# Designing a minibinder against a response regulator receiver domain

A glycine lies exposed on a helix of the target, leaving an opening among valine, tyrosine and leucine side chains. The target is a response regulator receiver domain-containing protein from Actinomycetota, and the binder is a helical miniprotein of 94 residues.

Target sequence: MTEDEEPLRIVVADDHPVYRDGLALLLGSVPGLEVVGTAADGAAAVEVVREHLPDVVVMDVQMPVLDGIEATRRIAAEAPSVGVVVLTMSEDDGTVFAAVRAGARGYLLKGADQEEVVRAITTVASGGGCSVPRWPGGSRSSSPWAPPARRRRSRS

Starting binder: SYSKEELEEKQEKLYKRFKEQKEIYFERGKAEDINDLVAYILILGSVLGIEIGKKEAKKALEKIKDNPKYEEAKKNLEKLIKKLEKKIKELEAQ

Co-folded model of the target and the binder:
Amino acid sequence: MTEDEEPLRIVVADDHPVYRDGLALLLGSVPGLEVVGTAADGAAAVEVVREHLPDVVVMDVQMPVLDGIEATRRIAAEAPSVGVVVLTMSEDDGTVFAAVRAGARGYLLKGADQEEVVRAITTVASGGGCSVPRWPGGSRSSSPWAPPARRRRSRS
Amino acid sequence: SYSKEELEEKQEKLYKRFKEQKEIYFERGKAEDINDLVAYILILGSVLGIEIGKKEAKKALEKIKDNPKYEEAKKNLEKLIKKLEKKIKELEAQ
């Protein structure tokens, strides 16, 4: 991480005020990251992304007005330079698959720790895909105690 | 980023909002809401401090431990508490 680079510009979209505000505050306190906007529903998320053209949007799946999967699809079509990281409570295969098909470049459980969230954002912003993590035995971990992801997305 | 005073104000508002949301979720009594609350506790711990996260996790666990409706949330809180206790022990060993 170089000290003189511009911060990665992040939008946080979640209809739960505690999540939205907490995650925005967490990310805004991380050197090298800047939260440039928040949204409380999927339609607002698309508009905030259009306005700010962030490097990454962290997108909750279940939101009113327009859900996060559909918002992801619109962003992927309209602003393909913007990386979408989907945030969800569970790893059910249907939700993960839908997010990938909609164009999401990263996938995190809600309650992933700060290091996991930051790494997913950084990986997606650099143009590297954050593949759906494979867990041992294909098992899923519920947020927020999901075991640490196997390896981080960086390749040595 | 935030001045120290702005950060403290935002943290206090976040905790107040958490307490309000917790009350609503327990009043509604839906399992998916209590699962959401567990994730709120994790982010609260990351923002306000690990001891606050542990305290709120233990309070929530005590409230739901005997209700089979919340078995998933119970398991998740137990794992969270164990993780937080391990992390506190690691920090104390530094």
């Amino acid at each position: 991480m170089t000290e003189d680079e511009e911060p990665l510009r992040i939008v946080v979209a979640d209809d739960h005020p505690v999540y939205r505000d907490g995650l925005a505050l967490l990310l805004g306190s991380v050197p090298g990251l800047e939260v440039v906007g928040t949204a409380a529903d999927g339609a607002a998320a698309v508009e905030v992304v259009r306005e700010h053209l962030p490097d990454v949007v962290v997108m909750d799946v279940q939101m009113p007005v327009l859900d996060g999967i559909e918002a992801t699809r619109r962003i992927a079509a309209e602003a393909p330079s913007v990386g979408v990281v989907v945030l969800t409570m569970s790893e059910d295969d249907g939700t993960v698959f839908a997010a990938v098909r909609a164009g999401a470049r990263g996938y995190l459980l809600k309650g992933a720790d700060q290091e996991e969230v930051v790494r997913a954002i950084t990986t997606v912003a650099s143009g590297g895909g954050c593949s759906v993590p494979r867990w041992p035995g294909g098992s899923r971990s519920s947020s927020p105690w999901a075991p640490p992801a196997r390896r981080r997305r960086s390749r040595s | 980023s935030y001045s120290k005073e702005e950060l403290e104000e935002k943290q206090e508002k976040l905790y107040k909002r958490f307490k309000e949301q917790k009350e609503i979720y327990f009043e509604r009594g839906k399992a998916e809401d209590i699962n959401d609350l567990v994730a709120y506790i994790l982010i609260l711990g990351s923002v306000l401090g690990i001891e606050i996260g542990k305290k709120e996790a233990k309070k929530a666990l005590e409230k739901i431990k005997d209700n089979p409706k919340y078995e998933e949330a119970k398991k998740n809180l137990e794992k969270l508490i164990k993780k937080l206790e391990k992390k506190i022990k690691e920090l104390e060993a530094q």

All structures and outcomes here are computed predictions, plausible but untested by experiment. Each variant is built on, and compared with, the baseline, meaning the best design so far.

## Along the target's helix

Does proline in place of the binder's Arg17, with phenylalanine in place of Leu80, help or hurt?

Result: It is predicted to hurt badly. Arg17, in binder helix 1, touches target Pro17 and Val18 and forms a salt bridge with target Asp21, whereas Leu80 has no steady target contact. The variant cannot be placed reliably. Proline may disrupt the helix, though the two effects are not separated.

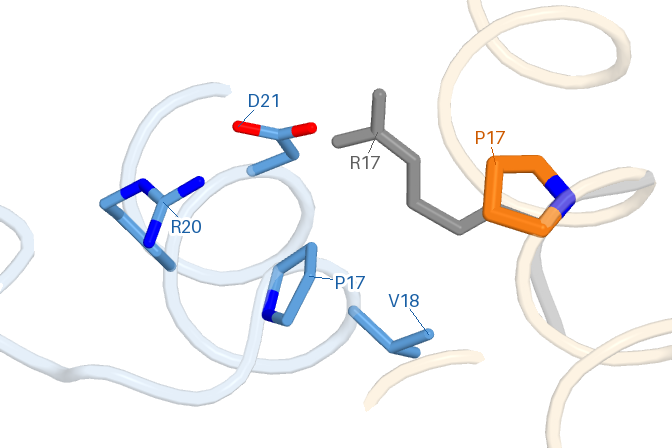
Proline (orange) in place of Arg17 (gray), overlaid on the earlier pose near target Pro17, Val18 and Asp21 (blue). The close-ups each come from a single predicted structure, whose polar contacts are dashed; the discussion ignores those that don't recur across predictions.

Does binding rise with tyrosine in place of Val38 and tryptophan in place of Val47?

Result: No, predicted binding falls sharply. In binder helix 2, Val47 fits against target Gly22, Leu25 and Leu26, while Val38 makes no consistent contact. No dependable arrangement emerges for the variant. The large rings might crowd the interface or the binder's own fold.

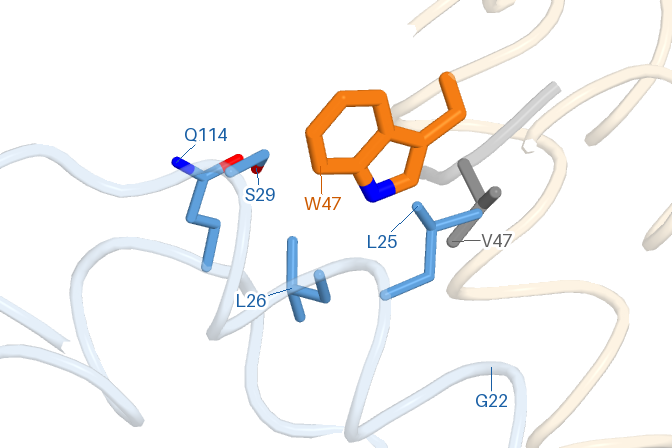
Tryptophan in place of Val47, near target Gly22, Leu25 and Leu26.

Does leucine in place of Arg17 represent an improvement?

Result: Yes, a predicted improvement, and it becomes the baseline. Leucine gives up the salt bridge to target Asp21 but still covers target Pro17 and Val18. A compact nonpolar side chain probably suits that hydrophobic patch better than a long, charged one.

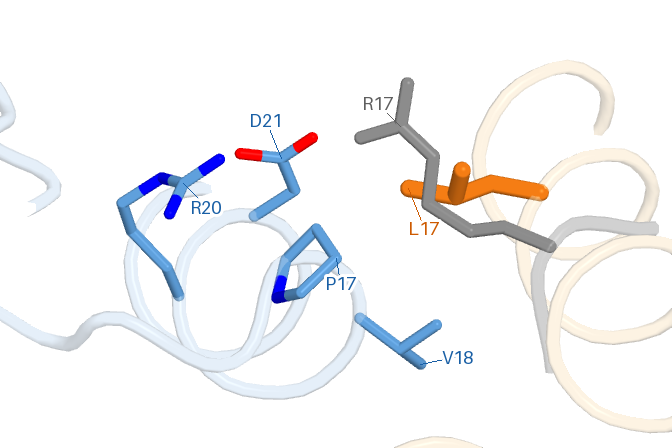
Leucine in place of Arg17, near target Pro17, Val18 and Asp21.

How does a variant with phenylalanine in place of Leu17 and threonine in place of Val47 compare with the baseline?

Result: It is expected to underperform by a wide margin. The baseline sets Leu17 against target Pro17 and Val18, and Val47 against target Gly22, Leu25 and Leu26. The variant's placement is too uncertain for contacts to reveal which substitution is responsible.

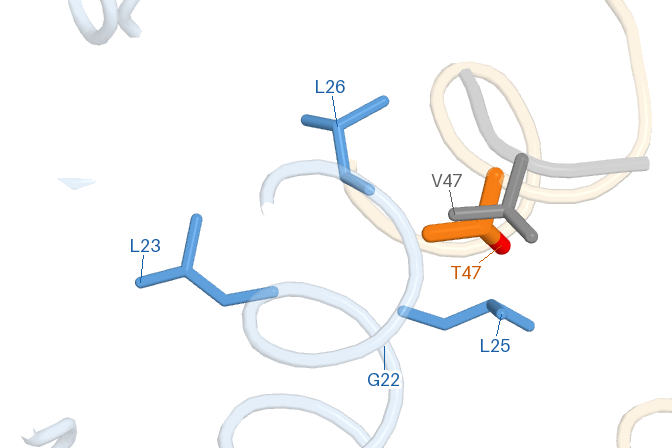
Threonine in place of Val47, overlaid on the earlier pose near target Gly22, Leu25 and Leu26.

## The central patch and the neighboring loop

Does aspartate in place of Tyr40, with asparagine in place of Leu42, favor or disfavor binding?

Result: It favors predicted binding, and both substitutions carry forward. Tyr40 touches target His16, Val18 and Tyr19, and the smaller aspartate keeps only Val18. Like leucine, Asn42 rests against target Gly111, but its amide adds hydrogen bonds to the backbone of target Lys110 and Ala112. Binder Ala39 also gains contact with Lys110. An amide plausibly suits exposed loop backbone, but either substitution could supply the gain.

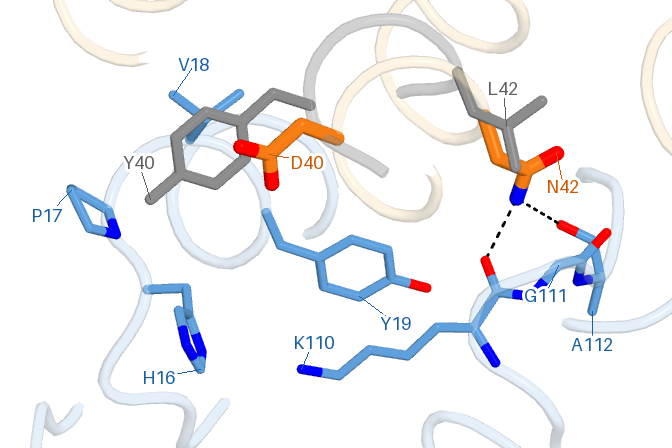
Asparagine in place of Leu42 and aspartate in place of Tyr40, near target Val18, Lys110, Gly111 and Ala112.

Does histidine in place of Leu14, with methionine in place of Ile34, help or hurt?

Result: Neither, by prediction, so the baseline stays. Leu14 meets target Val18, Asp21 and Gly22. Histidine loses Gly22 but forms a hydrogen bond to Asp21. Binder Leu17 trades target Pro17 for Asp21, and binder Leu7 leaves target Leu25, so gains and losses may cancel. Position 34 has no steady contact either way.

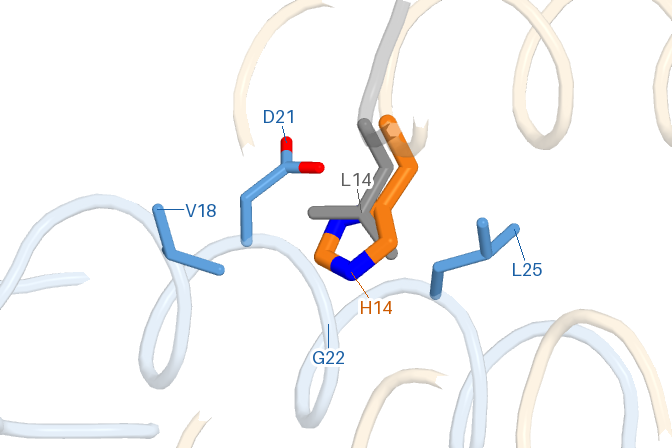
Histidine in place of Leu14, near target Val18, Asp21 and Gly22.

Does binding rise with phenylalanine in place of Ile43 and histidine in place of Lys83?

Result: No, computed binding falls steeply. Ile43 nestles against target Tyr19, Gly22 and Leu23. Phenylalanine also reaches target Val18, but the binder shifts, losing contacts that include its Asp36 hydrogen bond to target His16. In binder helix 4, position 83 bonds to the backbone of target Pro144 instead of Gly111. The ring may be too bulky for the space over the glycine, although histidine could share the blame.

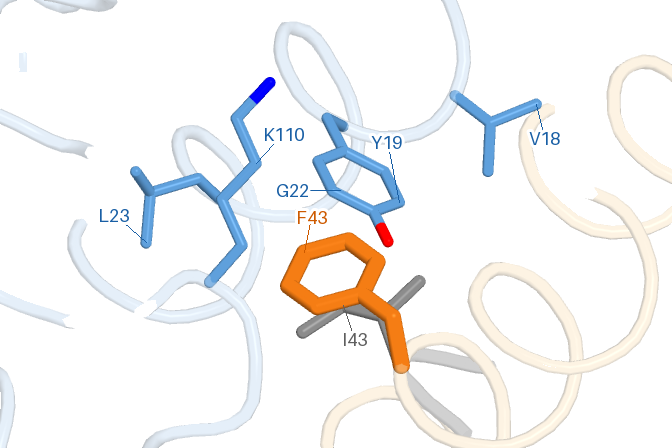
Phenylalanine in place of Ile43, with the old binder overlaid on the new pose near target Tyr19, Gly22 and Leu23.

Is glutamate in place of Tyr2, with phenylalanine in place of Leu14, an improvement?

Result: No, modelled binding is neither better nor worse, and neither substitution is kept. Glutamate gives up the tyrosine's contacts with target Leu25 and Gly28. Phe14 retains the leucine's partners and adds Leu25, which binder Leu7 releases. The ring may make up for the coverage lost at this edge.

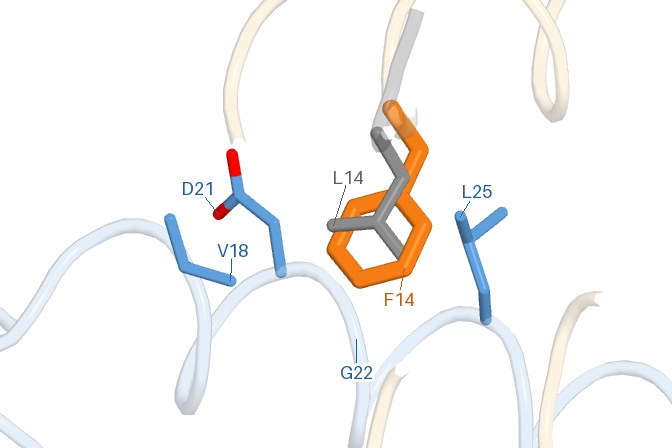
Phenylalanine in place of Leu14, near target Val18, Asp21, Gly22 and Leu25.

How does the binder fare with methionine in place of Asn42 and glutamine in place of Ile43?

Result: It probably underperforms the baseline. Methionine loses the hydrogen bonds to the target loop and only grazes Gly111. Gln43 keeps the isoleucine's neighbors and bonds to the backbone of target Tyr19, but binder Ala39, Ser46 and Lys83 lose their links to target Lys110, Leu26 and Gly111, respectively. A looser fit at the loop and the cost of burying an amide may both contribute.

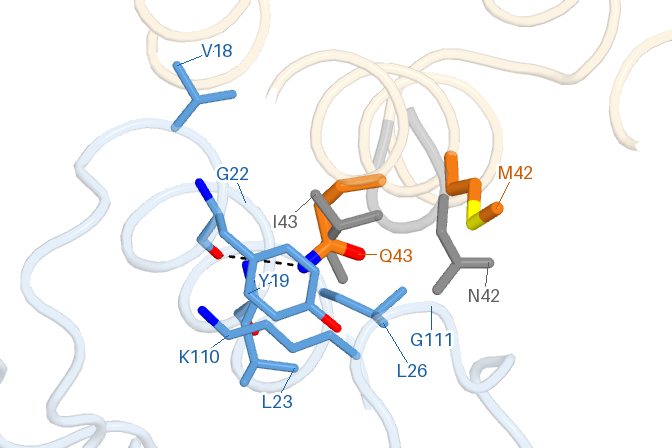
Glutamine in place of Ile43 and methionine in place of Asn42, near target Tyr19, Gly22, Leu23 and Gly111.

Is binding favored or disfavored by lysine in place of Leu14 and tyrosine in place of Phe18?

Result: It is strongly disfavored in the prediction. Both original side chains lie against target Val18. Lysine keeps only target Asp21 and Gly22, and tyrosine scarcely reaches the valine. Uncovering this hydrophobic spot is a likely cause, and a new salt bridge from binder Lys83 to target Glu116 does not rescue the variant.

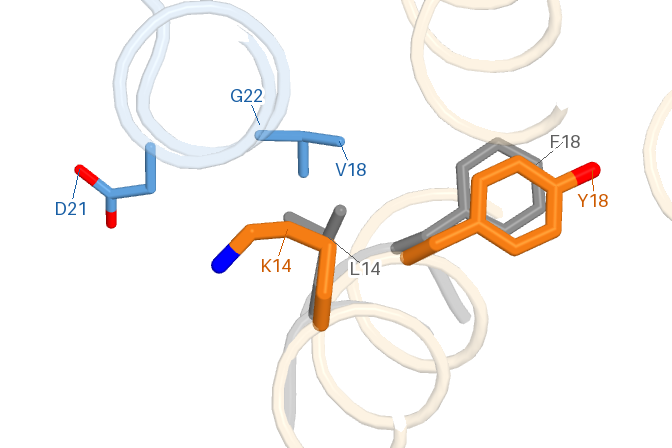
Lysine in place of Leu14 and tyrosine in place of Phe18, near target Val18, Asp21 and Gly22.

Does tyrosine in place of Leu7, with glutamine in place of Ser46, help or hurt?

Result: It is predicted to do neither, and the baseline stands. Tyr7 keeps target Leu25 and adds Ser29. Gln46 keeps target Leu26, reaches Asp113 and Gln114, and bonds to the backbone of Ala112 and Gln114. The extra contacts bring no clear benefit, perhaps because these polar groups bond just as well to water.

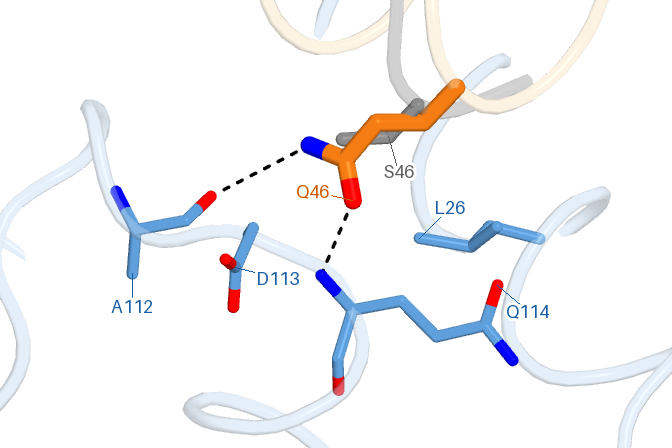
Glutamine in place of Ser46, near target Leu26, Ala112, Asp113 and Gln114.

Does binding rise with phenylalanine in place of Leu14 and glycine in place of Ala39?

Result: No, it is expected to fall. Phe14 again adds target Leu25. Ala39 tucks against target Tyr19, Met89 and Lys110, whereas glycine merely brushes Tyr19. Since Phe14 is tolerated in its earlier pairing, suspicion falls on glycine, which removes a packing methyl group and tends to loosen helices.

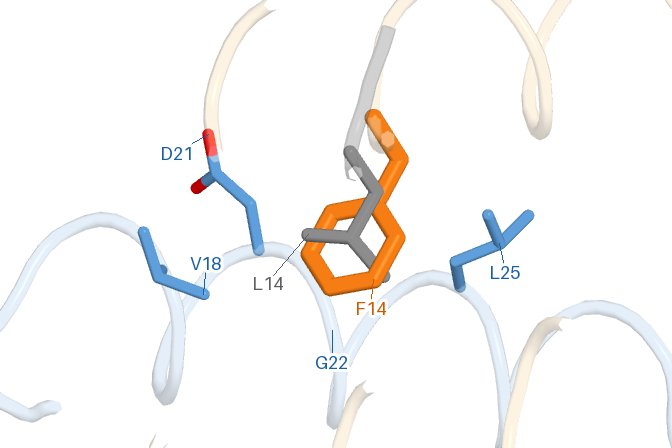
Phenylalanine in place of Leu14, beside target Val18, Asp21, Gly22 and Leu25.

Does aspartate in place of Asn42 represent an improvement?

Result: No, predicted binding is about the same, and Asn42 stays. Aspartate loses the hydrogen bonds to target Lys110 and Ala112 and hardly meets Gly111. This suggests that those bonds add little, so the earlier gain may owe more to removing Leu42 or replacing Tyr40.

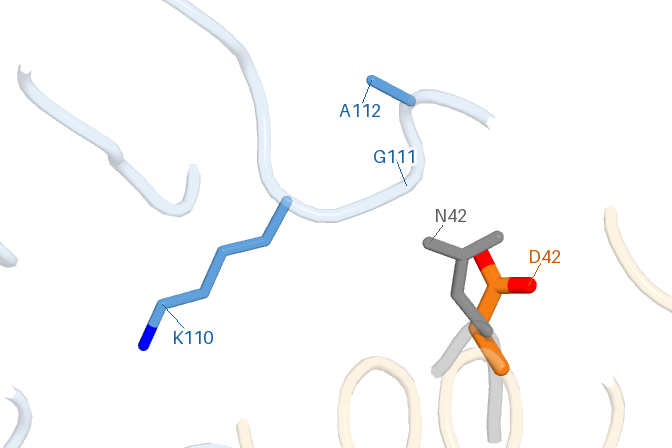
Aspartate in place of Asn42, near target Lys110, Gly111 and Ala112.

## The two ends of binder helix 2

How does a variant with leucine in place of Tyr2 and asparagine in place of Val47 compare with the baseline?

Result: It probably matches the baseline and is not kept. Leu2 loses target Gly28 and only skims Leu25. Asn47 stays against target Leu25 and Leu26 and forms hydrogen bonds to the backbone of Gly22 and Leu26, which may offset the loss of the valine's nonpolar surface.

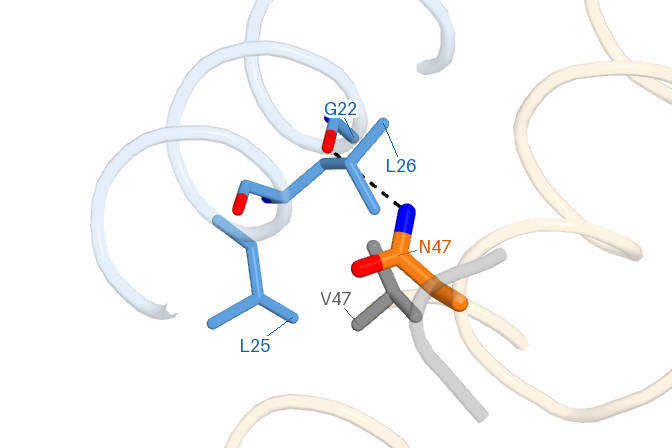
Asparagine in place of Val47, near target Gly22, Leu25 and Leu26.

Does glutamine in place of Asp36, with leucine in place of Ser46, favor or disfavor binding?

Result: It favors computed binding, and both substitutions join the baseline. The longer Gln36 preserves the hydrogen bond to target His16 and adds one to target Lys110. Leu46 keeps the serine's contact with target Leu26, offering it a nonpolar partner, and extends to target Asp113. Either change, or both, could explain the gain.

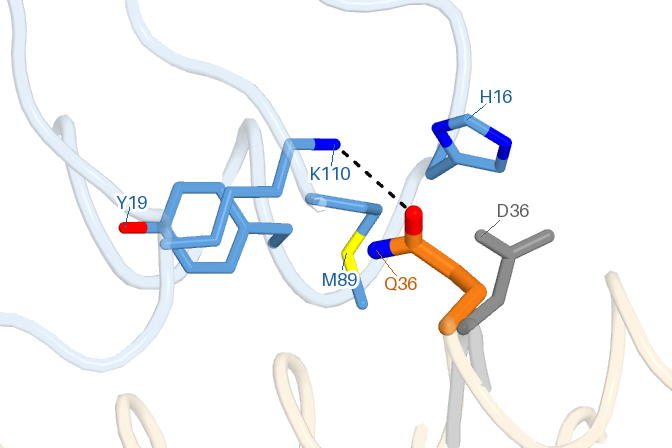
Glutamine in place of Asp36, near target His16, Tyr19, Met89 and Lys110.

Does tyrosine in place of Gln36, with threonine in place of Val47, help or hurt?

Result: Neither, as modelled, so the baseline is unchanged. Tyr36 trades hydrogen bonds to target His16 and Lys110 for packing against His16 and Met89. Threonine, shaped much like valine, retains target Gly22, Leu25 and Leu26. Its tolerance here points to binder Phe17 as the likelier problem in their earlier pairing.

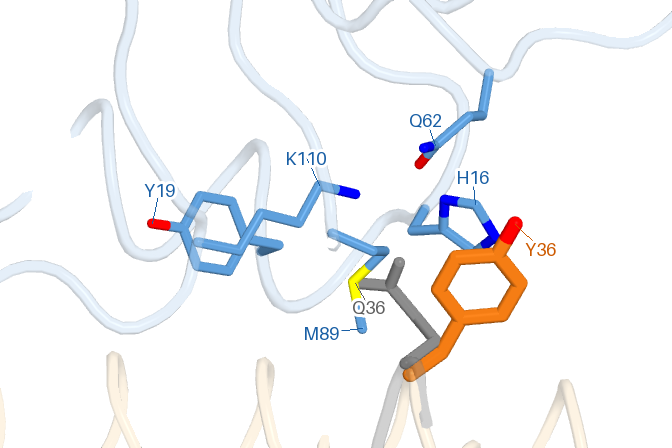
Tyrosine in place of Gln36, near target His16, Met89 and Lys110.

Does binding rise with valine in place of Phe18 and aspartate in place of Leu46?

Result: No, predicted binding falls. The new valine still touches target Val18, though it has less surface to offer. Asp46 keeps target Leu26 but loses Asp113. A carboxylate probably sits poorly between a leucine and another acid, but the smaller residue at position 18 may also matter.

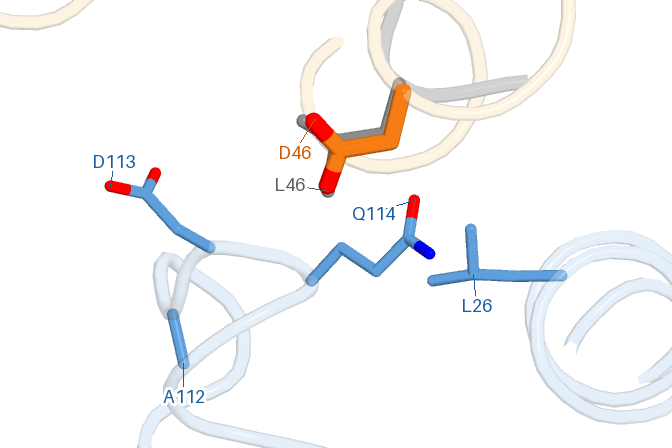
Aspartate in place of Leu46, with the old binder overlaid on the new pose near target Leu26 and Asp113.

## The interface as a whole

The best design carries Leu17, Gln36, Asp40, Asn42 and Leu46, and is predicted to bind far better than the starting binder.

Final sequence: SYSKEELEEKQEKLYKLFKEQKEIYFERGKAEDINQLVADINILGLVLGIEIGKKEAKKALEKIKDNPKYEEAKKNLEKLIKKLEKKIKELEAQ

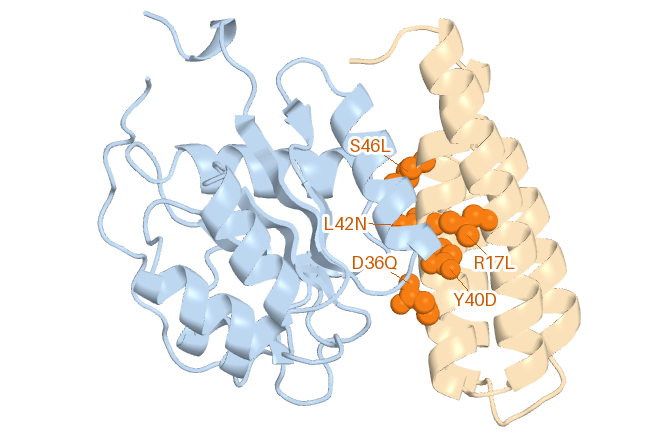
The final complex, with the target pale blue, the binder pale orange and side chains that differ from the start as orange spheres.

The predictions favor nonpolar cover for target Pro17 and Val18, supplied by binder Leu14, Leu17 and Phe18. Leucine at position 17 is the only gain traced to a single substitution. Position 14 also appears to accept histidine or phenylalanine, both of which keep contact with the valine.

On binder helix 2, they favor a small alanine at 39, isoleucine at 43 over target Gly22, and leucine at 46 beside target Leu26. Position 47 appears to suit a compact side chain, whether valine, threonine or asparagine. Toward the target's loops, the favored binder residues are polar: glutamine at 36, where tyrosine is also tolerated, aspartate at 40, and asparagine or aspartate at 42.

The choices to avoid all come from paired substitutions, so individual blame is uncertain. They include proline or phenylalanine at 17, lysine at 14 with tyrosine at 18, glycine at 39, phenylalanine or glutamine at 43, aspartate at 46 and tryptophan at 47. Added hydrogen bonds and salt bridges do not reliably improve predicted binding, which seems to depend more on a well-sized fit along the target's helix.